The surface that the binder covered on the phage gp6-like head-tail connector protein from Burkholderiales was mainly helical, a patch of alanines and larger hydrophobic side chains interspersed with tyrosines and a few polar groups. The binder was an 80-residue minibinder. Every structure and effect described here was computed rather than measured, with each outcome resting on how a predicted interface was rated.

Target sequence: MPILTIETAIDHCRADPEDAAMVELYLGAAIDAAQEYLGRKVYADQAELDAAVAAGEAGELPMVATYSVKAAMLLICGHLFANREDVVVGAQSFAMPNGSRDLLRPHRKVQGL

Starting binder sequence: SYERTMQSAIDALIEAAAQNEEDADADDADDDSDAGFSDDLLEGISFIADYMQNQYPGSDARELRRIFKREIRAWRRRRQ

The predicted pose of the binder on its target:
């Protein structure tokens, strides 16, 4: 079960059917970017998370995709698709922001102990 | 474009807020406050703000978080 269906991503990007392979590539890149930002593996539902934990594949602090994480994945996917002709190499890099730690956020694992 | 991405981010975050059905009594809170937002929604706000700052280096993720919170609160007020 995918976190987001390719059909949802195609609709979000307002892509033609012939662009489906490209949208699929950008959806995969968006999911990777989200997991990199979070430092955690993201699963479509609790059953898949539990299976990955049982198989020893989940790593540290696995999570189920929330609506907000899904929204971010779709935004990134649509942004990559809309800018596919203008993409400059450095523009697709995702750097951690300079550490404003005013708020403790429970989902980010790179925070201190 | 920056403006199109901004509107898409606002729309996406409003959709996420609608799915949570959190009806917080904080619609007058200032833009720096997290009052009325679940941890899930705050994570999404921060993630998208950080993403946009990386893609548009002239933008400021702290200001973007304030904008997103303001827009979600405005949407909540309009539904009443």

At the start, the binder's first helix lay against target Tyr67, Ser68 and Leu75, while its second ran from target Thr66 past Leu38, Tyr37 and Ala72 to His79. Each variant was made from the best design so far, called the parent, and a mutation was carried forward only where stated.

## Variant 1: p.Asp39His

Histidine replaced Asp39, a residue of the binder's second helix with no consistent target contact. Predicted binding was essentially unchanged. The binder shifted on the target, but the histidine found no lasting partner either, suggesting that the charge here mattered little.

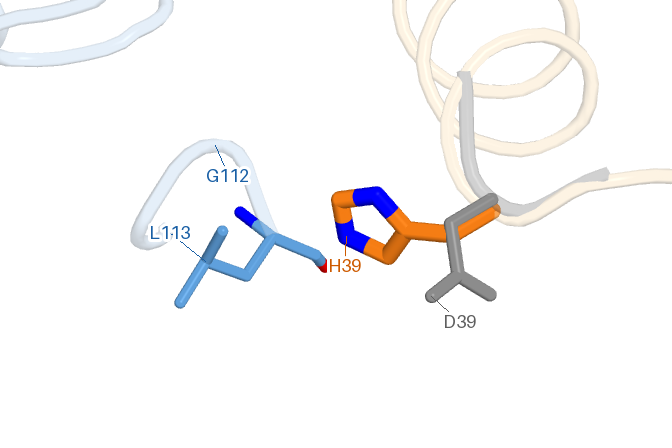
The p.Asp39His site, with the old side chain in gray overlaid on the new pose, the new one in orange, and target Gly112 and Leu113 in blue. The close-ups each come from a single predicted structure, whose polar contacts are dashed; the text goes by what most predictions agree on, which may be fewer bonds.

## Variant 2: p.Phe47Met

Binder Phe47, midway along the second helix, rested against target Ala34, Tyr37, Ala72 and Ile76 before it was changed to methionine. The variant ranked far better and became the parent. Met47 gave up Ile76, kept the other partners and added target Leu38. A flexible hydrophobic chain probably fitted between these target helices more easily than a rigid ring.

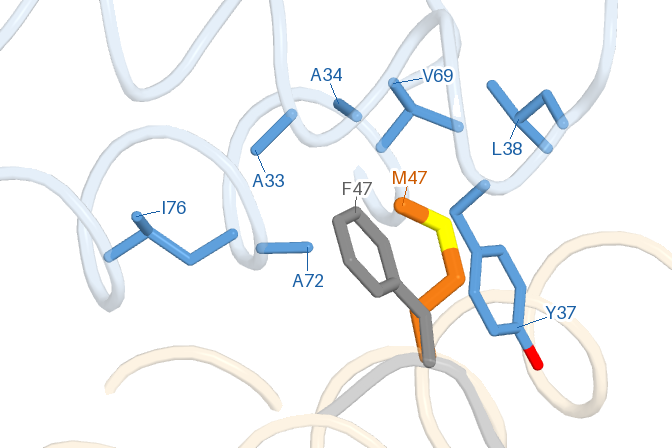
The p.Phe47Met site among target Ala34, Tyr37, Leu38, Ala72 and Ile76.

## Variant 3: p.Leu41Met

Leu41, in the binder's second helix, only grazed target Ser68. With methionine in its place, predicted binding was greatly reduced. Met41 made the same marginal contact, but the binder moved and its Ala12 parted from target Ala71. The direct contacts did not explain the loss; leucine may have helped hold the binder's own helices in position.

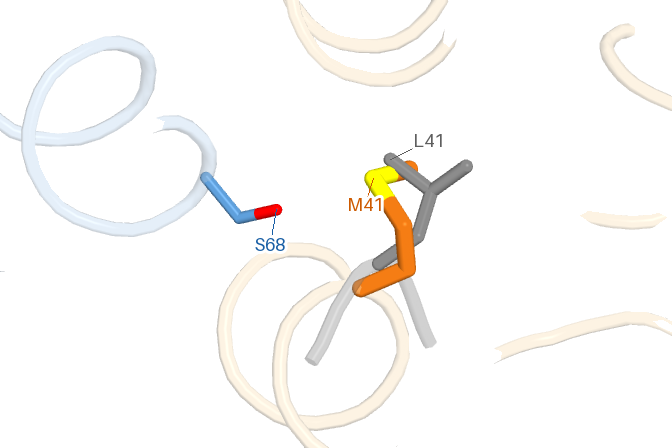
The p.Leu41Met site beside target Ser68.

## Variant 4: p.Glu43Leu

Leucine was substituted for binder Glu43, which lay against target Leu38 from the second helix. Predicted binding was greatly improved, and the mutation joined Met47 in the parent. Leu43 touched the same target residue, so the gain probably came from better-matched chemistry: a compact aliphatic group could cover Leu38 without the cost of drawing a carboxylate partly out of water.

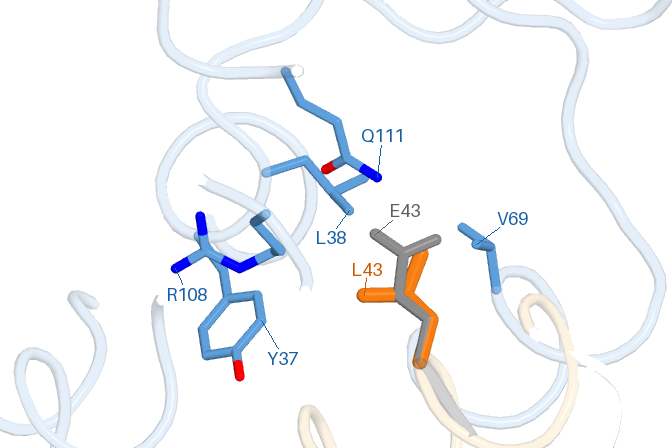
Overlay of p.Glu43Leu near target Tyr37, Leu38 and Val69.

## Variant 5: p.Asp50Trp

Asp50 of the binder's second helix, which both touched and hydrogen-bonded to target Tyr37, became tryptophan. This variant ranked far worse. Trp50 still met Tyr37 but made no hydrogen bond, and in the altered pose binder Met47 reached target Val69 while binder Ala12 left target Ala71. The bulky ring apparently could not compensate for the polar interaction.

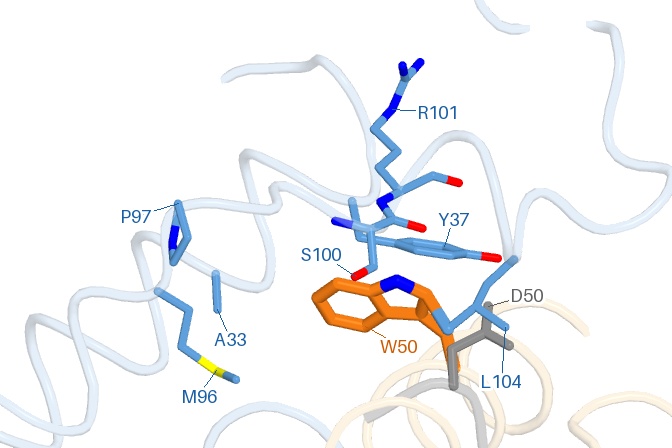
The p.Asp50Trp site with target Tyr37, Met96, Pro97 and Arg101.

## Variant 6: p.Asp50Glu

The same binder aspartate, the hydrogen-bond partner of target Tyr37, was next lengthened to glutamate. Predicted binding was reduced. Glu50 stayed against the tyrosine, but the bond disappeared and the binder shifted. Since the charge was conserved, both results at this position suggested that the short reach of aspartate mattered.

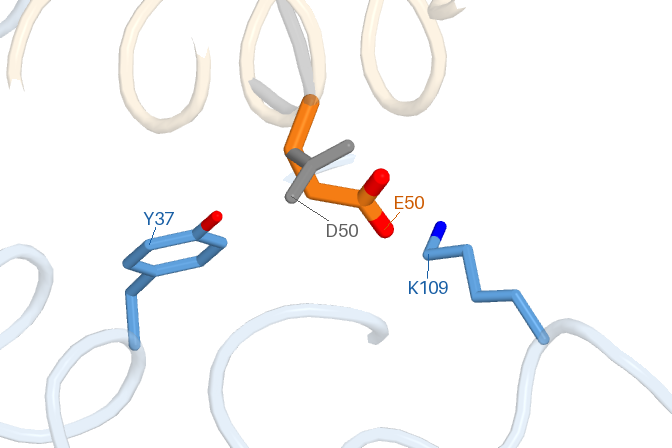
Overlay of p.Asp50Glu with target Tyr37 and Lys109.

## Variant 7: p.Gln55Ser

At the end of the binder's second helix, Gln55 leaned on target His79. Shortening it to serine left the ranking about the same. Ser55 scarcely reached the histidine, and binder Ala12 lost touch with target Ala71, so neither contact seemed to contribute much.

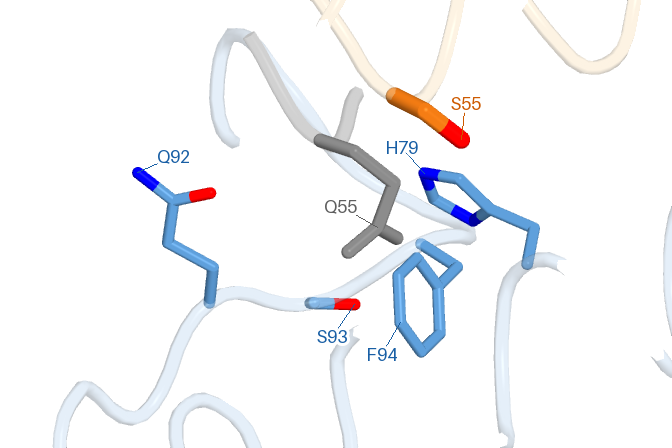
The p.Gln55Ser site with target His79, Gln92, Ser93 and Phe94.

## Variant 8: p.Asn20Val

Valine replaced Asn20, which brushed target Tyr67 and Ser68 from the binder's first helix. There was no appreciable change in predicted binding. Val20 brushed only Tyr67; as the pose moved, binder Tyr51 and Asn54 met target Phe94, and binder Ala12 left target Ala71. Position 20 was probably too peripheral for added hydrophobicity to count.

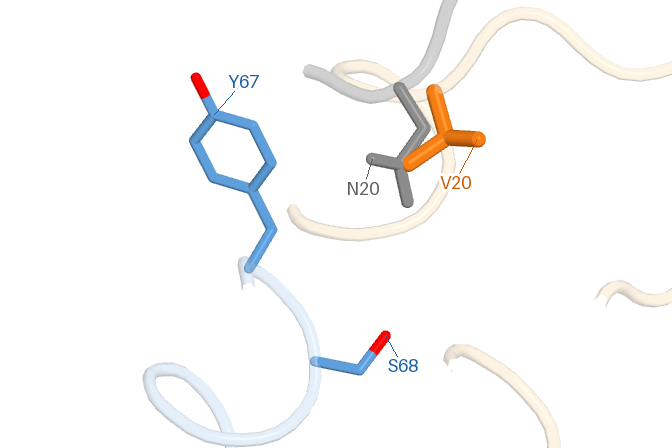
The p.Asn20Val site near target Tyr67 and Ser68.

## Variant 9: p.Asp40Ala

Binder Asp40, early in the second helix, sat against target Thr66 and hydrogen-bonded through its side chain to Thr66 and Ser68. Trimming it to alanine sharply reduced predicted binding. Ala40 retained the Thr66 contact and a backbone bond to Ser68, but the side-chain bonds were gone. The binder shifted, separating its Ala12 from target Ala71 and its Tyr56 from target His79. The carboxylate, a good acceptor for hydroxyl groups, had likely anchored this end of the helix.

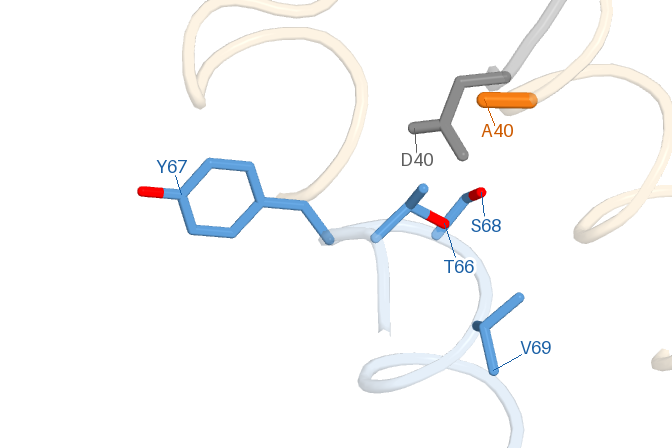
The p.Asp40Ala site with target Thr66, Tyr67, Ser68 and Val69.

## Variant 10: p.Asn54Phe

In the parent, Asn54 of the second helix had no stable partner on the target. A variant with phenylalanine there ranked about level. Phe54 lay against target Ser93 and Phe94, and binder Tyr51 also reached Phe94, but binder Ala12 and Tyr56 lost their packing against target Ala71 and His79, respectively. The gains may have been weak, or offset by the losses.

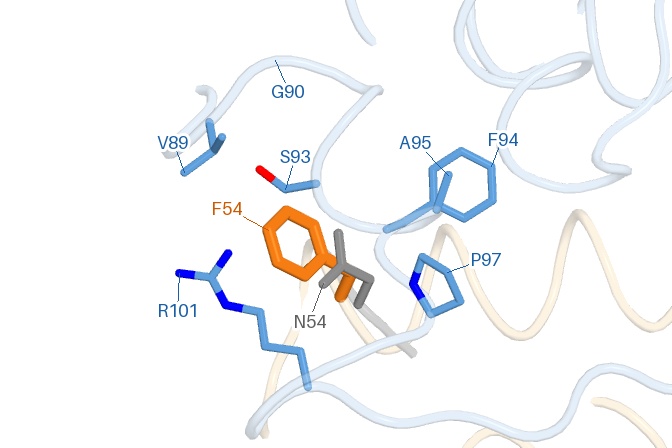
The p.Asn54Phe site with target Ser93, Phe94, Ala95 and Pro97.

## Variant 11: p.Tyr51Ser

Serine replaced binder Tyr51, a second-helix residue that covered target Leu75, Ile76 and His79 and hydrogen-bonded to the histidine. Predicted binding was greatly reduced. The binder could no longer be placed reliably, leaving the serine's contacts unknown. Removing the aromatic ring probably took away a substantial piece of the hydrophobic interface.

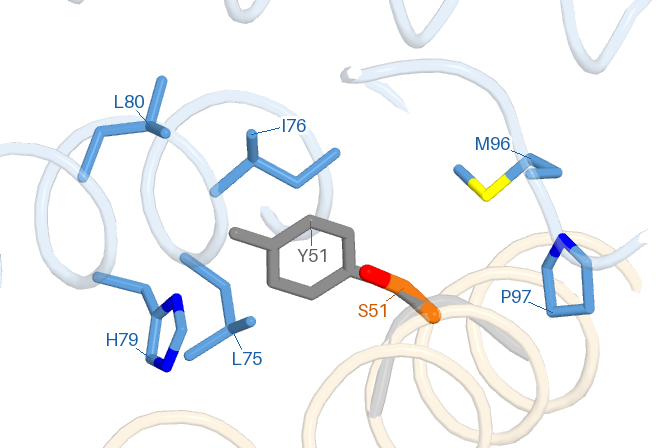
The p.Tyr51Ser variant laid onto the parent's pose, with target Leu75, Ile76, His79 and Leu80.

## Variant 12: p.Ala12Leu

Ala12, in the binder's first helix, touched only target Ala71 and was enlarged to leucine. Predicted binding was improved, and Leu12 was carried forward with Leu43 and Met47. The new side chain spanned target His12, Ala71, Leu74 and Leu75, while binder Met47 gained target Val69. Leucine appeared to fill a largely nonpolar space that a methyl group had left open.

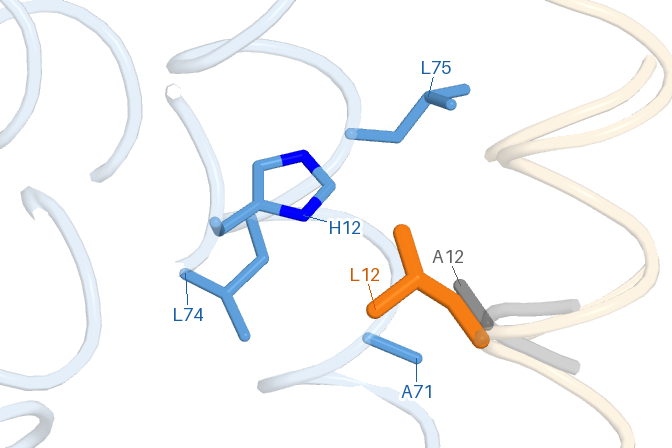
The p.Ala12Leu site among target His12, Ala71, Leu74 and Leu75.

## Variant 13: p.Ile48Tyr

Binder Ile48, seated on target Ala72 and Leu75 from the second helix, was exchanged for tyrosine. The result ranked far below the parent. Tyr48 contacted target Leu75 and Ile76, no longer Ala72, and the displaced binder lost the contact between its Ala16 and target Tyr67. The long, polar-tipped ring was probably too large for this space.

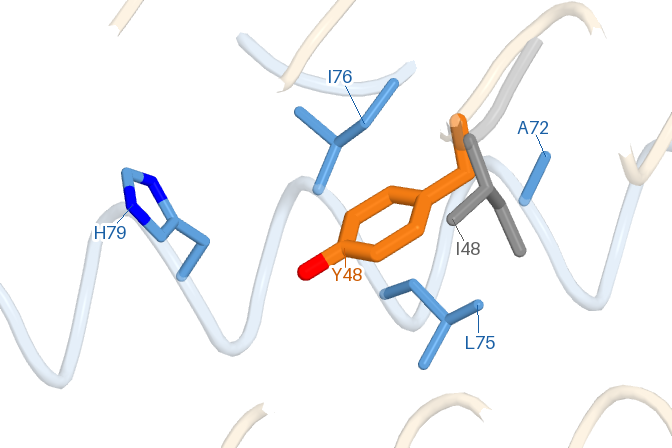
Overlay of p.Ile48Tyr with target Ala72, Leu75, Ile76 and His79.

## Variant 14: p.Ala9Leu

Another alanine of the binder's first helix, Ala9, rested on target Leu75. When it became leucine, predicted binding was greatly reduced. No dependable arrangement of the complex emerged. A plausible reading was that the helix already lay close to Leu75 here, with room for little more than a methyl group.

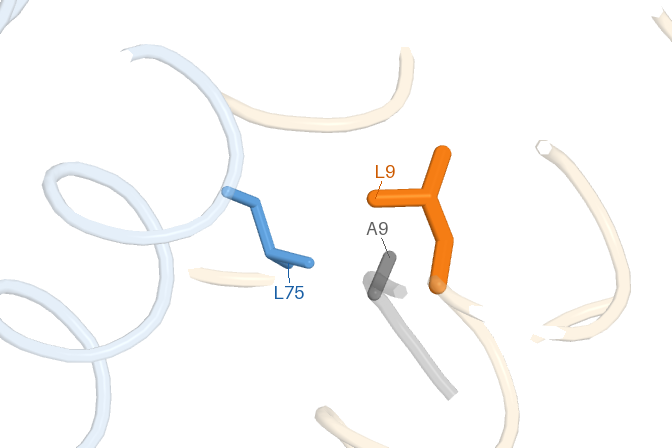
The p.Ala9Leu site beside target Leu75.

## Variant 15: p.Glu63Asp

Glu63, in the binder's third helix, made no regular contact with the target and was shortened to aspartate. The ranking hardly moved. Asp63 also stayed clear of the target, and a charge-conserving change outside the interface presumably disturbed little.

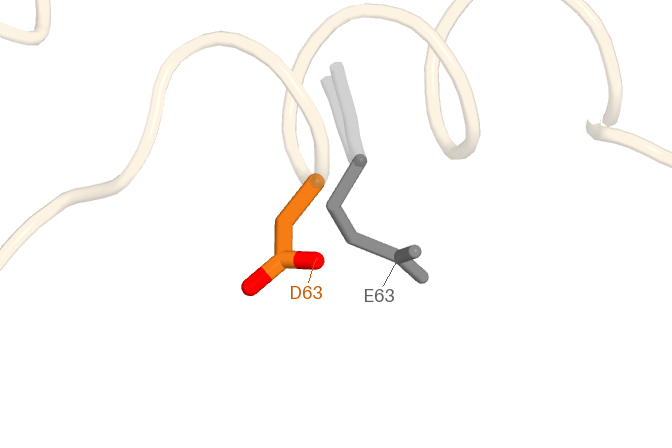
The p.Glu63Asp site, with no target residue near enough to be drawn.

## Variant 16: p.Tyr51Phe

Binder Tyr51 now lay against target Ile76 and His79, still hydrogen-bonded to the latter. Its hydroxyl was removed by mutation to phenylalanine, and predicted binding was effectively unchanged. Phe51 kept both packing partners without the bond. Binder Gln55 gained a hydrogen bond to His79 as binder Tyr56 lost one, binder Thr5 met target Leu75, and binder Met47 left target Val69. Taken with the serine variant, this pointed to the ring as the important feature, although the rearranged contacts may have compensated for the hydroxyl.

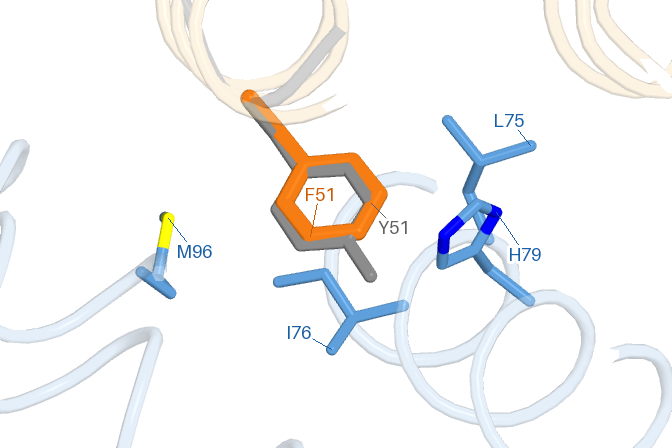
Overlay of p.Tyr51Phe with target Leu75, Ile76, His79 and Met96.

## Variant 17: p.Asn20Arg

Arginine replaced binder Asn20, which in this parent rested on target Tyr67. The two designs ranked about equally. Arg20 made no persistent target contact, which suggested, as valine had, that this edge position contributed little.

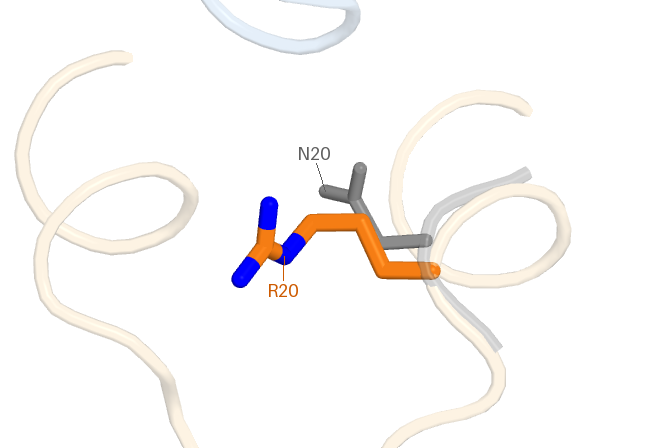
Overlay of p.Asn20Arg, with no target residue near enough to be drawn.

## Variant 18: p.Leu43Trp

Binder Leu43, whose partner was target Leu38, was enlarged to tryptophan. This variant ranked worse. Trp43 kept Leu38 and extended to target Tyr37, Arg105, His107 and Arg108. The pose changed, bringing binder Asp50 to target Pro97 and binder Tyr51 to target Phe94 while taking binder Met47 off target Val69. Despite the wider contact, the large ring probably pushed the helix out of a better fit.

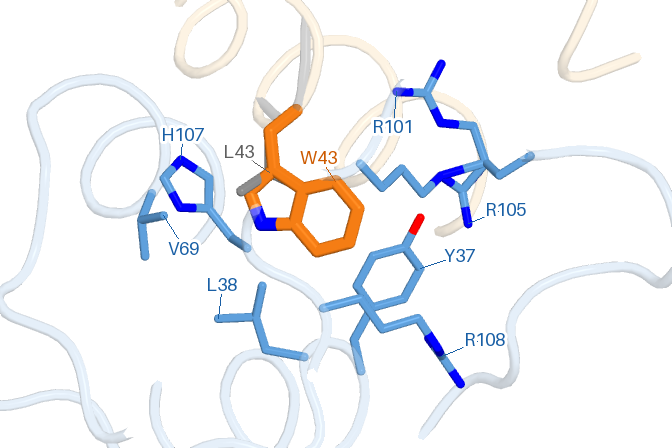
Overlay of p.Leu43Trp with target Tyr37, Leu38, Arg105, His107 and Arg108.

## The resulting design

The best design overall was variant 12, which carried p.Ala12Leu/p.Glu43Leu/p.Phe47Met. It ranked far better than the start, and its interface was predicted with confidence.

Final binder sequence: SYERTMQSAIDLLIEAAAQNEEDADADDADDDSDAGFSDDLLLGISMIADYMQNQYPGSDARELRRIFKREIRAWRRRRQ

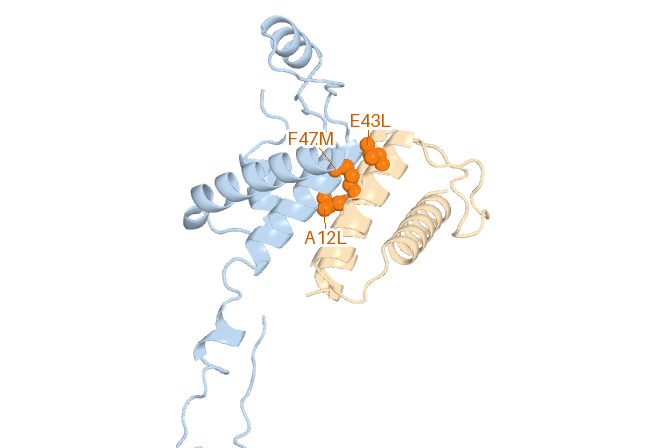
The whole final complex, with the target pale blue, the binder pale orange and the side chains of p.Ala12Leu/p.Glu43Leu/p.Phe47Met as orange spheres.

## What the target favored

The predictions favored a hydrophobic center with each binder side chain sized to its site. Methionine suited position 47, between target Ala34, Leu38 and Ala72; leucine suited position 43, against target Leu38, and position 12, beside target Ala71, Leu74 and Leu75. Alanine at 9, leucine at 41 and isoleucine at 48 were each preferred to the one alternative tried. Position 51 called for an aromatic ring over target Ile76 and His79, whether tyrosine or phenylalanine. Around this center, the predictions favored binder Asp40, hydrogen-bonded to target Thr66 and Ser68, and binder Asp50, hydrogen-bonded to target Tyr37. Binder positions 20, 39, 54, 55 and 63 tolerated the mutations tried without gain.

For predicted binding, the changes to avoid were extra bulk at binder positions 9 and 48, methionine at 41, glutamate or tryptophan at 43, loss of the ring at 51, and replacement of either bonded aspartate, even by glutamate at position 50.